# A nanobody against a bacterial acyltransferase

The starting design is a nanobody (VHH) modelled against a bacterial acyltransferase, of which this sequence may be a single domain.

Target: MCWQPITSKGDIVIEDDVWLGVGAIVLDGVTIGRGAVIGAGAVVTESIPAYAIAVGAPARVVGHRRQQIER

Starting design: QVQLVESGGGSVQAGGSLRLSCAASGSTSGIVAMAWFRQAPGKGREGVAVILDDGSTKDAVKGRFTISQDNAKNTLYLQMNSLKPEDTAMYYCAAEVLRRDGDDDKYHTLIQYWGQGTQVTVSS

A model of the two together, with the target as the first chain:
Amino acid sequence: MCWQPITSKGDIVIEDDVWLGVGAIVLDGVTIGRGAVIGAGAVVTESIPAYAIAVGAPARVVGHRRQQIER
Amino acid sequence: QVQLVESGGGSVQAGGSLRLSCAASGSTSGIVAMAWFRQAPGKGREGVAVILDDGSTKDAVKGRFTISQDNAKNTLYLQMNSLKPEDTAMYYCAAEVLRRDGDDDKYHTLIQYWGQGTQVTVSS
Repeated sequence: MCWQPITSKGDIVIEDDVWLGVGAIVLDGVTIGRGAVIGAGAVVTESIPAYAIAVGAPARVVGHRRQQIER
Repeated sequence: QVQLVESGGGSVQAGGSLRLSCAASGSTSGIVAMAWFRQAPGKGREGVAVILDDGSTKDAVKGRFTISQDNAKNTLYLQMNSLKPEDTAMYYCAAEVLRRDGDDDKYHTLIQYWGQGTQVTVSS
């Protein structure tokens, strides 16, 4: 179960099928694309592309998931 | 596969200290983060501290708990000082592993592994 610290202090957009690691922080104005994975403790300061895997503080893309085409 | 085994939990009076250990074994290459979590009865699981593969740390219990790991990065520690009754919880070690998905470098999966937990009980 991921923890999403979404607030109304500006636009944070988290698209479908996003995984947020425990302790992840997402700054205002960031979009996290469909299917992205955010590692534990990551601090997301810039938008993350769809299906990207981002880790670290500040978060950086280190890999990509296969896109989910089964619906 | 990664196996995680916690130890060092127990009962302690308020104001005391404990040091938790987490031994990681198996295929530990590819670990990108390790963390301690806790879950008190009737509450959700919450992150306590995270250490990233570059050695940087992030904690939620400022000034009282310190996450660290050994030079081989196979053992994770949580030093808990100035313990309070509200720190009573089951403490879990977790590791996140970046693994290739398939035969090439193009695709990956981030997988979480969890230990069984160690109980910490702080009496007033």

Numbering runs sequentially along each chain rather than by an antibody scheme. All structures and outcomes here come from computed models of the interface, not from measurement.

The nanobody lies across a patch rich in small and hydrophobic residues. Its framework Phe37 meets target Val22, and Val50 and Leu52 of CDR2 rest against target glycines. CDR3 supplies the other main contacts, reaching from target Ala40 past Ile53 to Arg65 and Arg66.

## 1. Positions 96 and 108

The first variant has threonine in place of Glu96 and tyrosine in place of His108. Glu96 lies against target Gly39 and Ala40, hydrogen-bonding to the latter's backbone. His108 touches target Gly63 and shares a backbone hydrogen bond with target His64.

Predicted binding with this pair worsens sharply, and no reliable pose emerges. Threonine is probably too short to replace the glutamate's hydrogen bond, though tyrosine may share the blame.

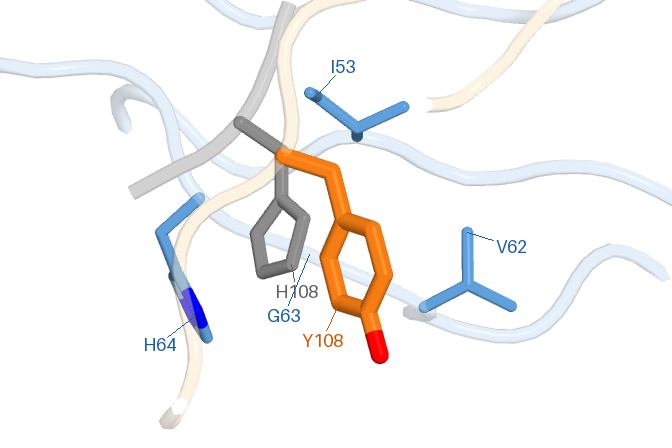
Tyrosine in place of His108, overlaid on the earlier pose near target Gly63 and His64, with the old side chain gray, the new orange and target residues blue. The close-ups each come from a single predicted structure, whose polar contacts are dashed; the discussion ignores those that don't recur across predictions.

## 2. Positions 32 and 52

Isoleucine goes in place of Val32, which grazes target Val55, and valine in place of Leu52, which rests on target Gly56.

Once these are introduced, the predicted interaction weakens, and the binder's placement becomes uncertain. Both substitutions keep the hydrophobic character, so shape may matter: valine has less reach than leucine.

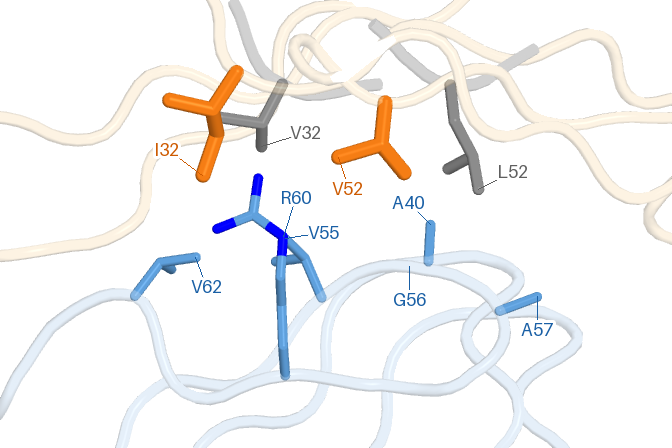
Valine at 52 and isoleucine at 32, near target Val55 and Gly56.

## 3. Positions 50, 96 and 98

This variant carries tryptophan in place of Val50, valine in place of Glu96 and lysine in place of Leu98. Val50 contacts target Gly41, Glu96 bonds to target Ala40, and Leu98 sits against target Ile53 and Val62.

If we introduce these, we see much looser predicted binding and no dependable pose. Each is a plausible cause: tryptophan adds bulk, valine cannot make the side-chain hydrogen bond, and lysine brings charge to a hydrophobic patch.

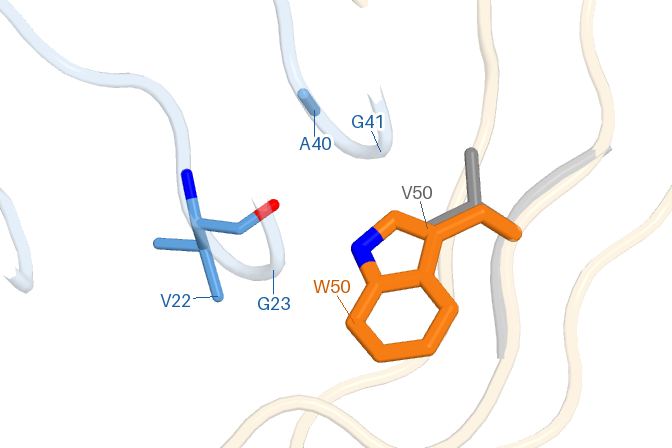
Tryptophan at 50, overlaid on the earlier pose beside target Ala40 and Gly41.

## 4. Positions 50, 102 and 112

Threonine goes in place of Val50, next to target Gly41, and methionine in place of both Gly102 and Gln112, which skim target Arg66 and Trp19 respectively.

Predicted binding with these substitutions holds about level, and the starting design is retained. Thr50 lightly touches target Ala40 and Gly41, neither methionine finds a lasting contact, and the binder's Asp101 loses its backbone hydrogen bond to target Arg66. Threonine is probably tolerated because it matches valine in size.

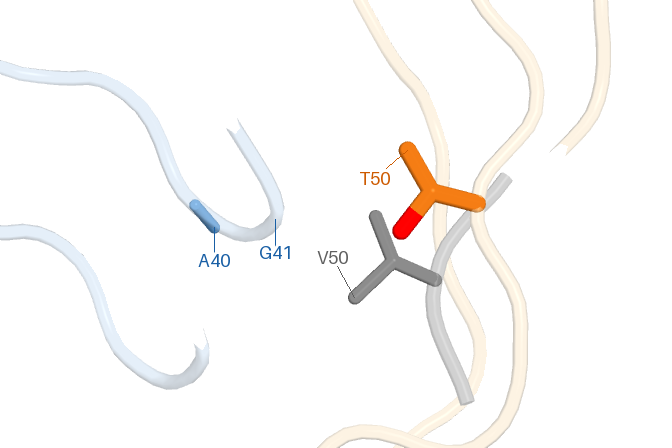
Threonine at 50 beside target Ala40 and Gly41.

## 5. Positions 58, 107 and 108

Here we have tryptophan in place of Lys58, arginine in place of Tyr107 and lysine in place of His108. Lys58 brushes target Ile25 and Gly41 through Val43, Tyr107 lies against target Arg65 and Arg66, and His108 pairs with target His64.

Once these are introduced, the modelled interaction weakens greatly, leaving no trustworthy pose. New positive charges beside the target's arginines are a likely source of repulsion.

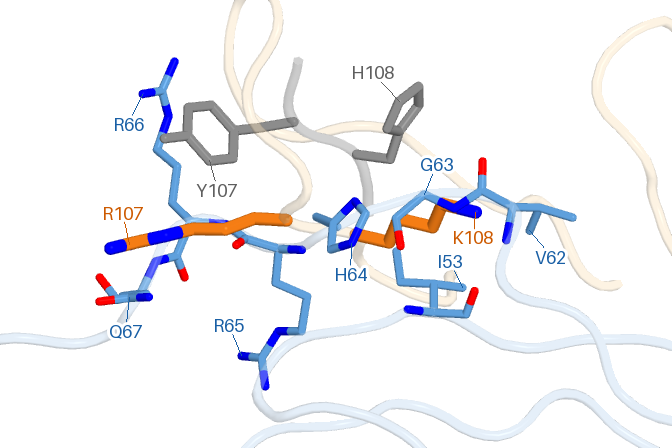
Arginine at 107 and lysine at 108, overlaid on the earlier pose near target His64, Arg65 and Arg66.

## 6. Positions 56, 58 and 109

Threonine goes in place of Ser56, arginine in place of Lys58 and glutamate in place of Thr109. Ser56 has no regular partner, Lys58 brushes the target around Ile25, and Thr109 grazes target Ile53.

If we introduce these, we see tighter predicted binding, and this becomes the best design so far. Arg58 settles against target Ile25, while Thr56 and Glu109 touch as little as their predecessors. The binder's Val50 gains target Ala40, and its Leu52 gains target Gly41. Arginine's broad, flat end may help seat CDR2, although its effect is not isolated.

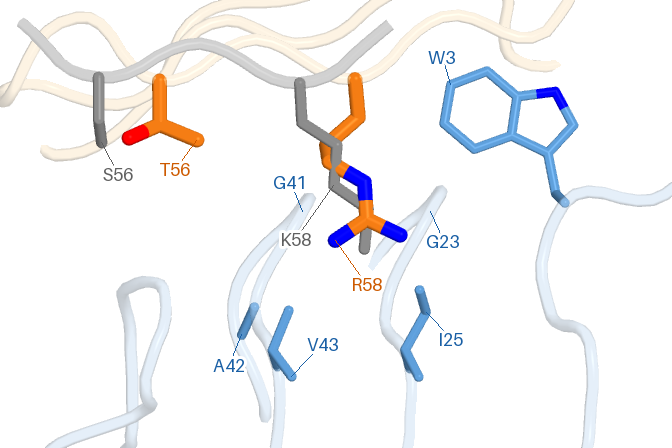
Arginine at 58 and threonine at 56, near target Ile25, Gly41 and Val43.

## 7. Positions 52 and 98

Phenylalanine goes in place of Leu52, now against target Gly41 and Gly56, and tyrosine in place of Leu98, against target Ile53 and Val62.

Predicted binding with the two rings worsens markedly, and the model finds no convincing pose. Rigid aromatics may fit poorly at one or both leucine sites.

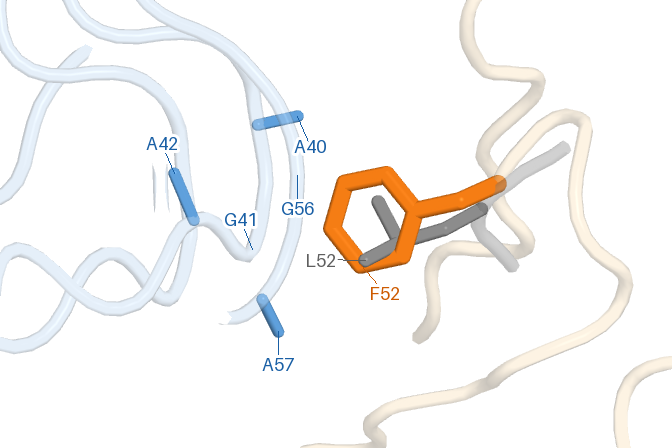
Phenylalanine at 52 near target Gly41 and Gly56.

## 8. Positions 50, 101 and 107

This variant has glutamate in place of Val50 and isoleucine in place of both Asp101 and Tyr107. Val50 touches target Val22 and Ala40. Asp101 holds target Arg66 by a salt bridge and a backbone hydrogen bond, with Tyr107 alongside.

Once these are introduced, the predicted interaction weakens severely, and the pose is unresolved. Isoleucine cannot form the salt bridge, and glutamate would probably bury a charge against nonpolar residues.

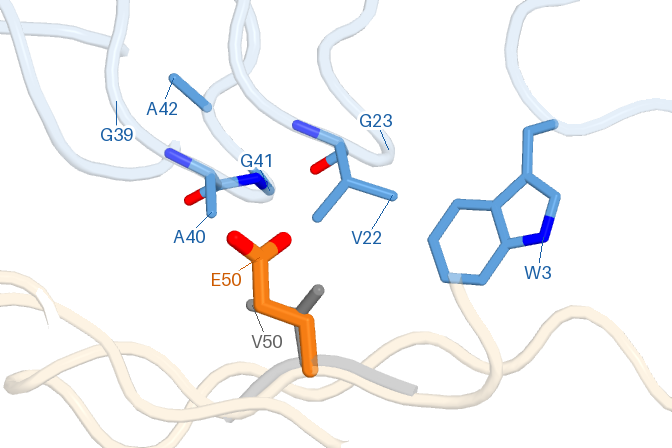
Glutamate at 50, overlaid on the earlier pose near target Val22 and Ala40.

## 9. Positions 52, 58 and 107

Tyrosine goes in place of Leu52, histidine in place of Arg58 and glutamine in place of Tyr107. The old residues contact the target's glycines, its Ile25 and its arginine pair, respectively.

If we introduce these, we see far looser predicted binding, with no settled placement. Disturbing both CDR2 and CDR3 may remove too much support, but the effects cannot be separated.

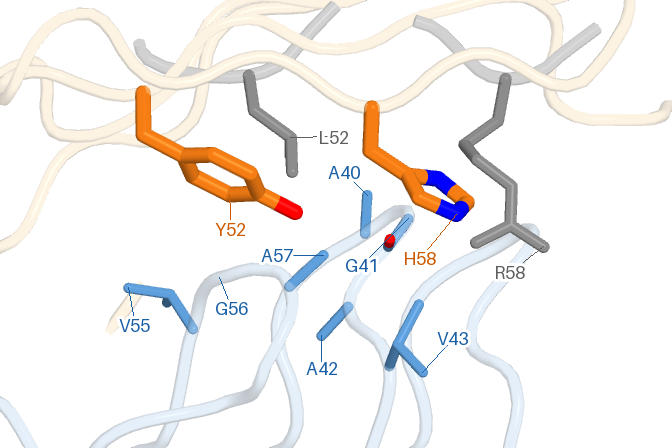
Tyrosine at 52 and histidine at 58, near target Gly41, Val43 and Gly56.

## 10. Positions 58, 101 and 107

Next come glycine in place of Arg58, glutamine in place of Asp101 and tryptophan in place of Tyr107. Arg58 leans on target Ile25, while the other two engage target Arg66.

Predicted binding with this set worsens, and the pose shifts. Trp107 spans target His64, Arg65 and Arg66, but Gln101 disengages and Gly58 only skims target Ala57. The binder's Ala33 and Phe37 gain contacts, while its Val50 loses target Ala40 and its Leu52 loses target Gly41. The larger ring apparently cannot offset the lost salt bridge and CDR2 packing.

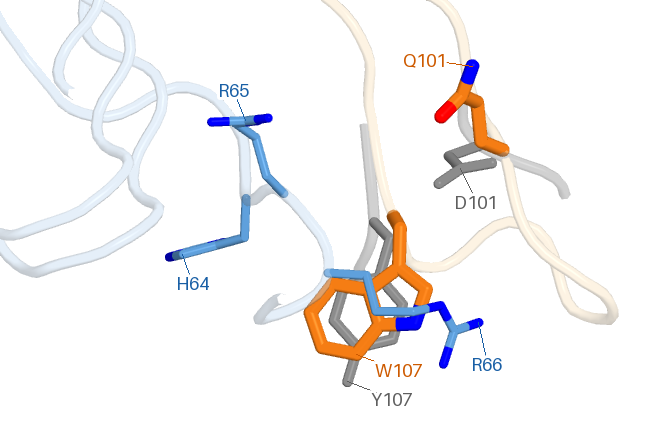
Tryptophan at 107 and glutamine at 101, near target His64, Arg65 and Arg66.

## 11. Positions 96, 107 and 110

Arginine goes in place of Glu96, aspartate in place of Tyr107 and phenylalanine in place of Leu110. Glu96 bonds to target Ala40, Tyr107 flanks the target's arginines, and Leu110 nestles against target Val37 and Ile53.

Once these are introduced, the computed interaction weakens drastically, and no credible pose remains. Arginine cannot accept a hydrogen bond as glutamate does, and aspartate, though opposite in charge to the target's arginines, gives up the ring's packing surface. Either could contribute.

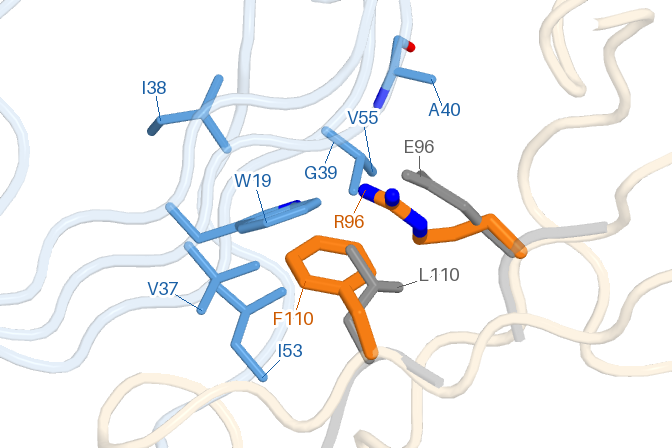
Arginine at 96 and phenylalanine at 110, overlaid on the earlier pose near target Val37, Ala40 and Ile53.

## 12. Positions 52 and 110

Tyrosine goes in place of both Leu52, against target Gly41 and Gly56, and Leu110, against target Val37 and Ile53.

If we introduce this pair, we see looser predicted binding. Tyr52 trades target Gly41 for Val55, and Tyr110 adds target Trp19. The binder's Phe37 and Arg58 also gain contacts, including a hydrogen bond from Arg58 to the backbone of target Gly41, but Val50 loses target Ala40. The rings may spoil the close fit even as they reach new partners.

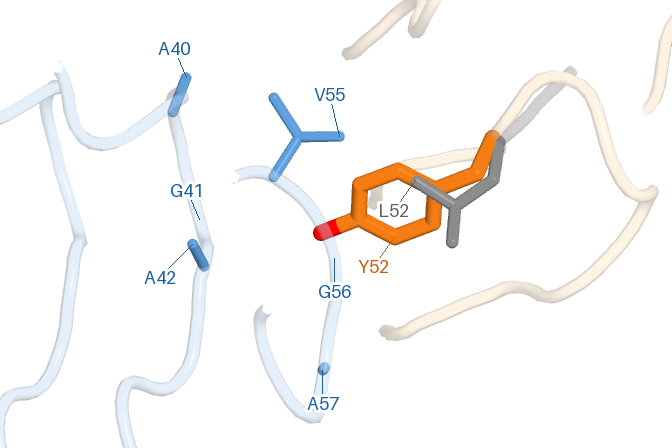
Tyrosine at 52 near target Val55 and Gly56, with the old binder overlaid on the new pose.

## 13. Positions 99 and 111

Valine goes in place of both Arg99 and Ile111, CDR3 residues with no persistent hold on the target.

Predicted binding with the two valines improves, making this the best design so far. Neither engages the target, but Glu109, carried forward from variant 6, now forms a salt bridge with target Arg65. The effect is presumably indirect, through loop shape or reduced positive charge.

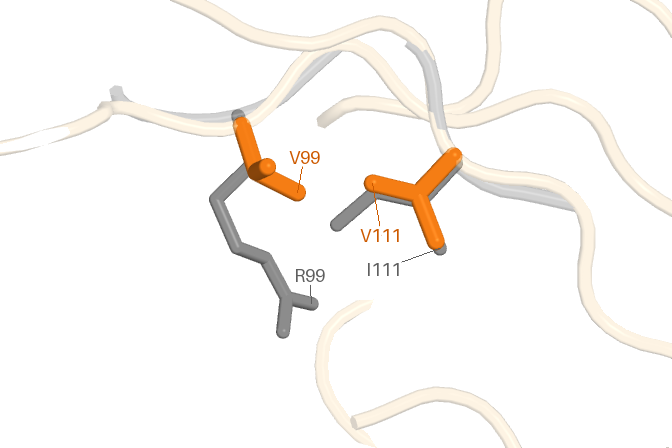
Valines at 99 and 111, with no target residue close enough to draw.

## 14. Positions 58 and 110

Lysine goes in place of Arg58, which in the current model touches target Gly41 and hydrogen-bonds to its backbone. Asparagine goes in place of Leu110, against target Val37 and Ile53.

Once these are introduced, the predicted interaction weakens steeply, and the pose is in doubt. The starting design docks with lysine at 58, so suspicion falls mainly on the polar asparagine facing hydrophobic side chains.

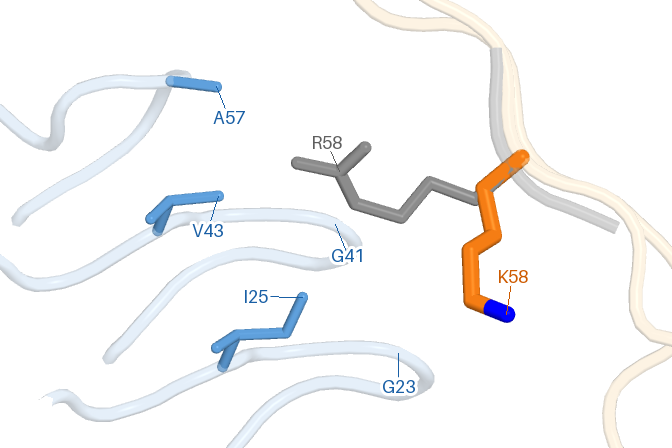
Lysine at 58, overlaid on the earlier pose near target Ile25 and Gly41.

## 15. Positions 100, 108 and 112

This variant has proline in place of Arg100, phenylalanine in place of His108 and methionine in place of Gln112. Arg100 has no regular partner, His108 meets target Gly63 and His64, and Gln112 grazes target Trp19.

If we introduce these, we see tighter predicted binding, and this becomes the best design so far. Phe108 keeps the backbone bond to target His64 but no longer presses on Gly63, while Pro100 and Met112 make no lasting contact. The contacts do not explain the gain, though proline may stiffen CDR3. That a ring is tolerated at 108 also points toward the loss of Glu96 as the trouble in variant 1.

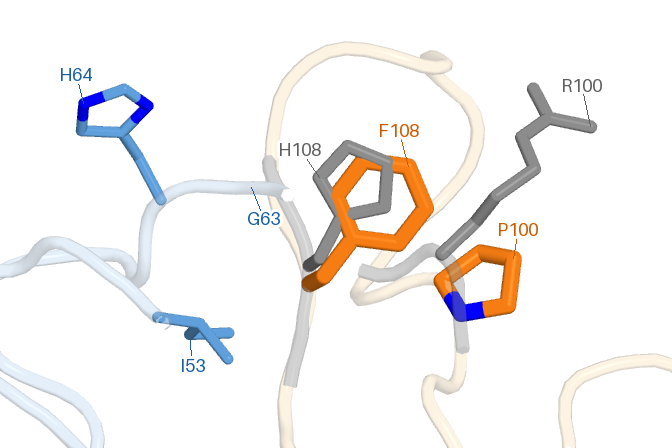
Phenylalanine at 108 and proline at 100, with target Ile53, Gly63 and His64.

## 16. Positions 52, 98 and 104

Tyrosine goes in place of both Leu52 and Leu98, and glutamate in place of Asp104. Leu52 now covers target Gly41, Gly56 and Ala57, Leu98 meets target Ile53 and Val62, and Asp104 skims target Arg66.

Predicted binding with these worsens considerably, with no reliable pose. Variant 12 still docks with tyrosine at 52, so tyrosine at 98, shared with variant 7, is the likelier obstacle.

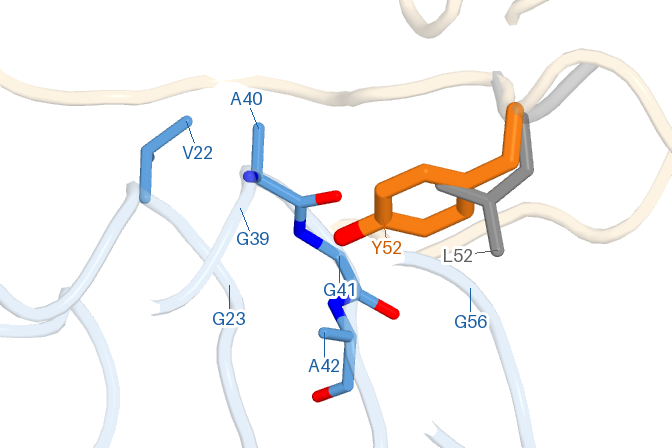
Tyrosine at 52, overlaid on the earlier pose near target Gly41 and Gly56.

## 17. Positions 58, 98 and 101

Serine goes in place of Arg58, proline in place of Leu98 and asparagine in place of Asp101. The old residues engage target Ile25, Ile53 with Val62, and Arg66, respectively.

Once these are introduced, the modelled interaction weakens greatly, and the binder cannot be placed with assurance. Serine and proline probably sacrifice packing, while asparagine lacks the charge for a salt bridge.

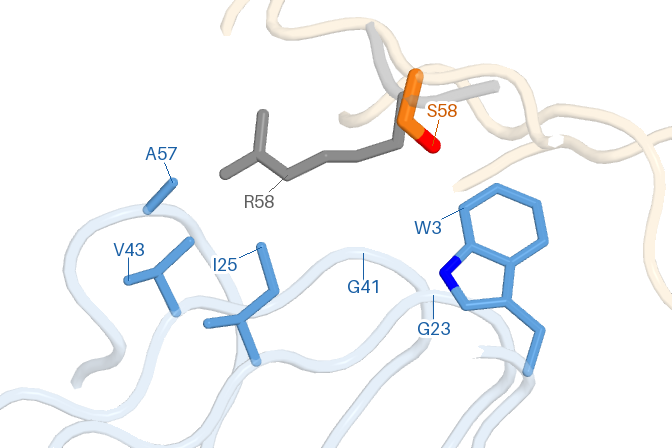
Serine at 58, overlaid on the earlier pose near target Ile25 and Gly41.

## What this target wants from a binder

The best design overall is variant 15, which also carries the substitutions of variants 6 and 13. Its predicted binding is far better than the starting design's, and its modelled interface is moderately confident.

Final design: QVQLVESGGGSVQAGGSLRLSCAASGSTSGIVAMAWFRQAPGKGREGVAVILDDGTTRDAVKGRFTISQDNAKNTLYLQMNSLKPEDTAMYYCAAEVLVPDGDDDKYFELVMYWGQGTQVTVSS

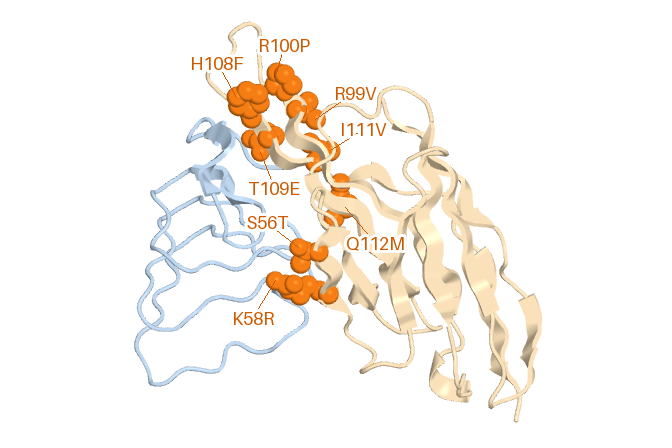
The final complex, with the target pale blue, the binder pale orange and side chains that differ from the start as orange spheres.

Because substitutions come in groups, preferences at single positions are inferences. The predictions favor compact hydrophobic side chains over the target's nonpolar face: a valine-sized residue at 50 against Ala40, and leucines at 52 against Gly41, Gly56 and Ala57, at 98 against Ile53 and Val62, and at 110 against Val37 and Ile53. The binder's Val32, Phe37 and Arg58 add contacts with target Val55, Val22 and Ile25.

For the polar contacts, they favor glutamate at 96 bonding to the backbone of target Ala40, and acids at 101 and 109 paired with target Arg66 and Arg65. Tyrosine at 107 lies against those arginines, and the backbone at 108, whether histidine or phenylalanine, pairs with target His64.

The predictions argue against aromatic or polar replacements for the leucines, bulk or charge at 50, loss of the acids at 96 and 101, and positive charge at 107 or 108. They favor keeping this core and refining its edges, including CDR3 positions that hardly touch the target.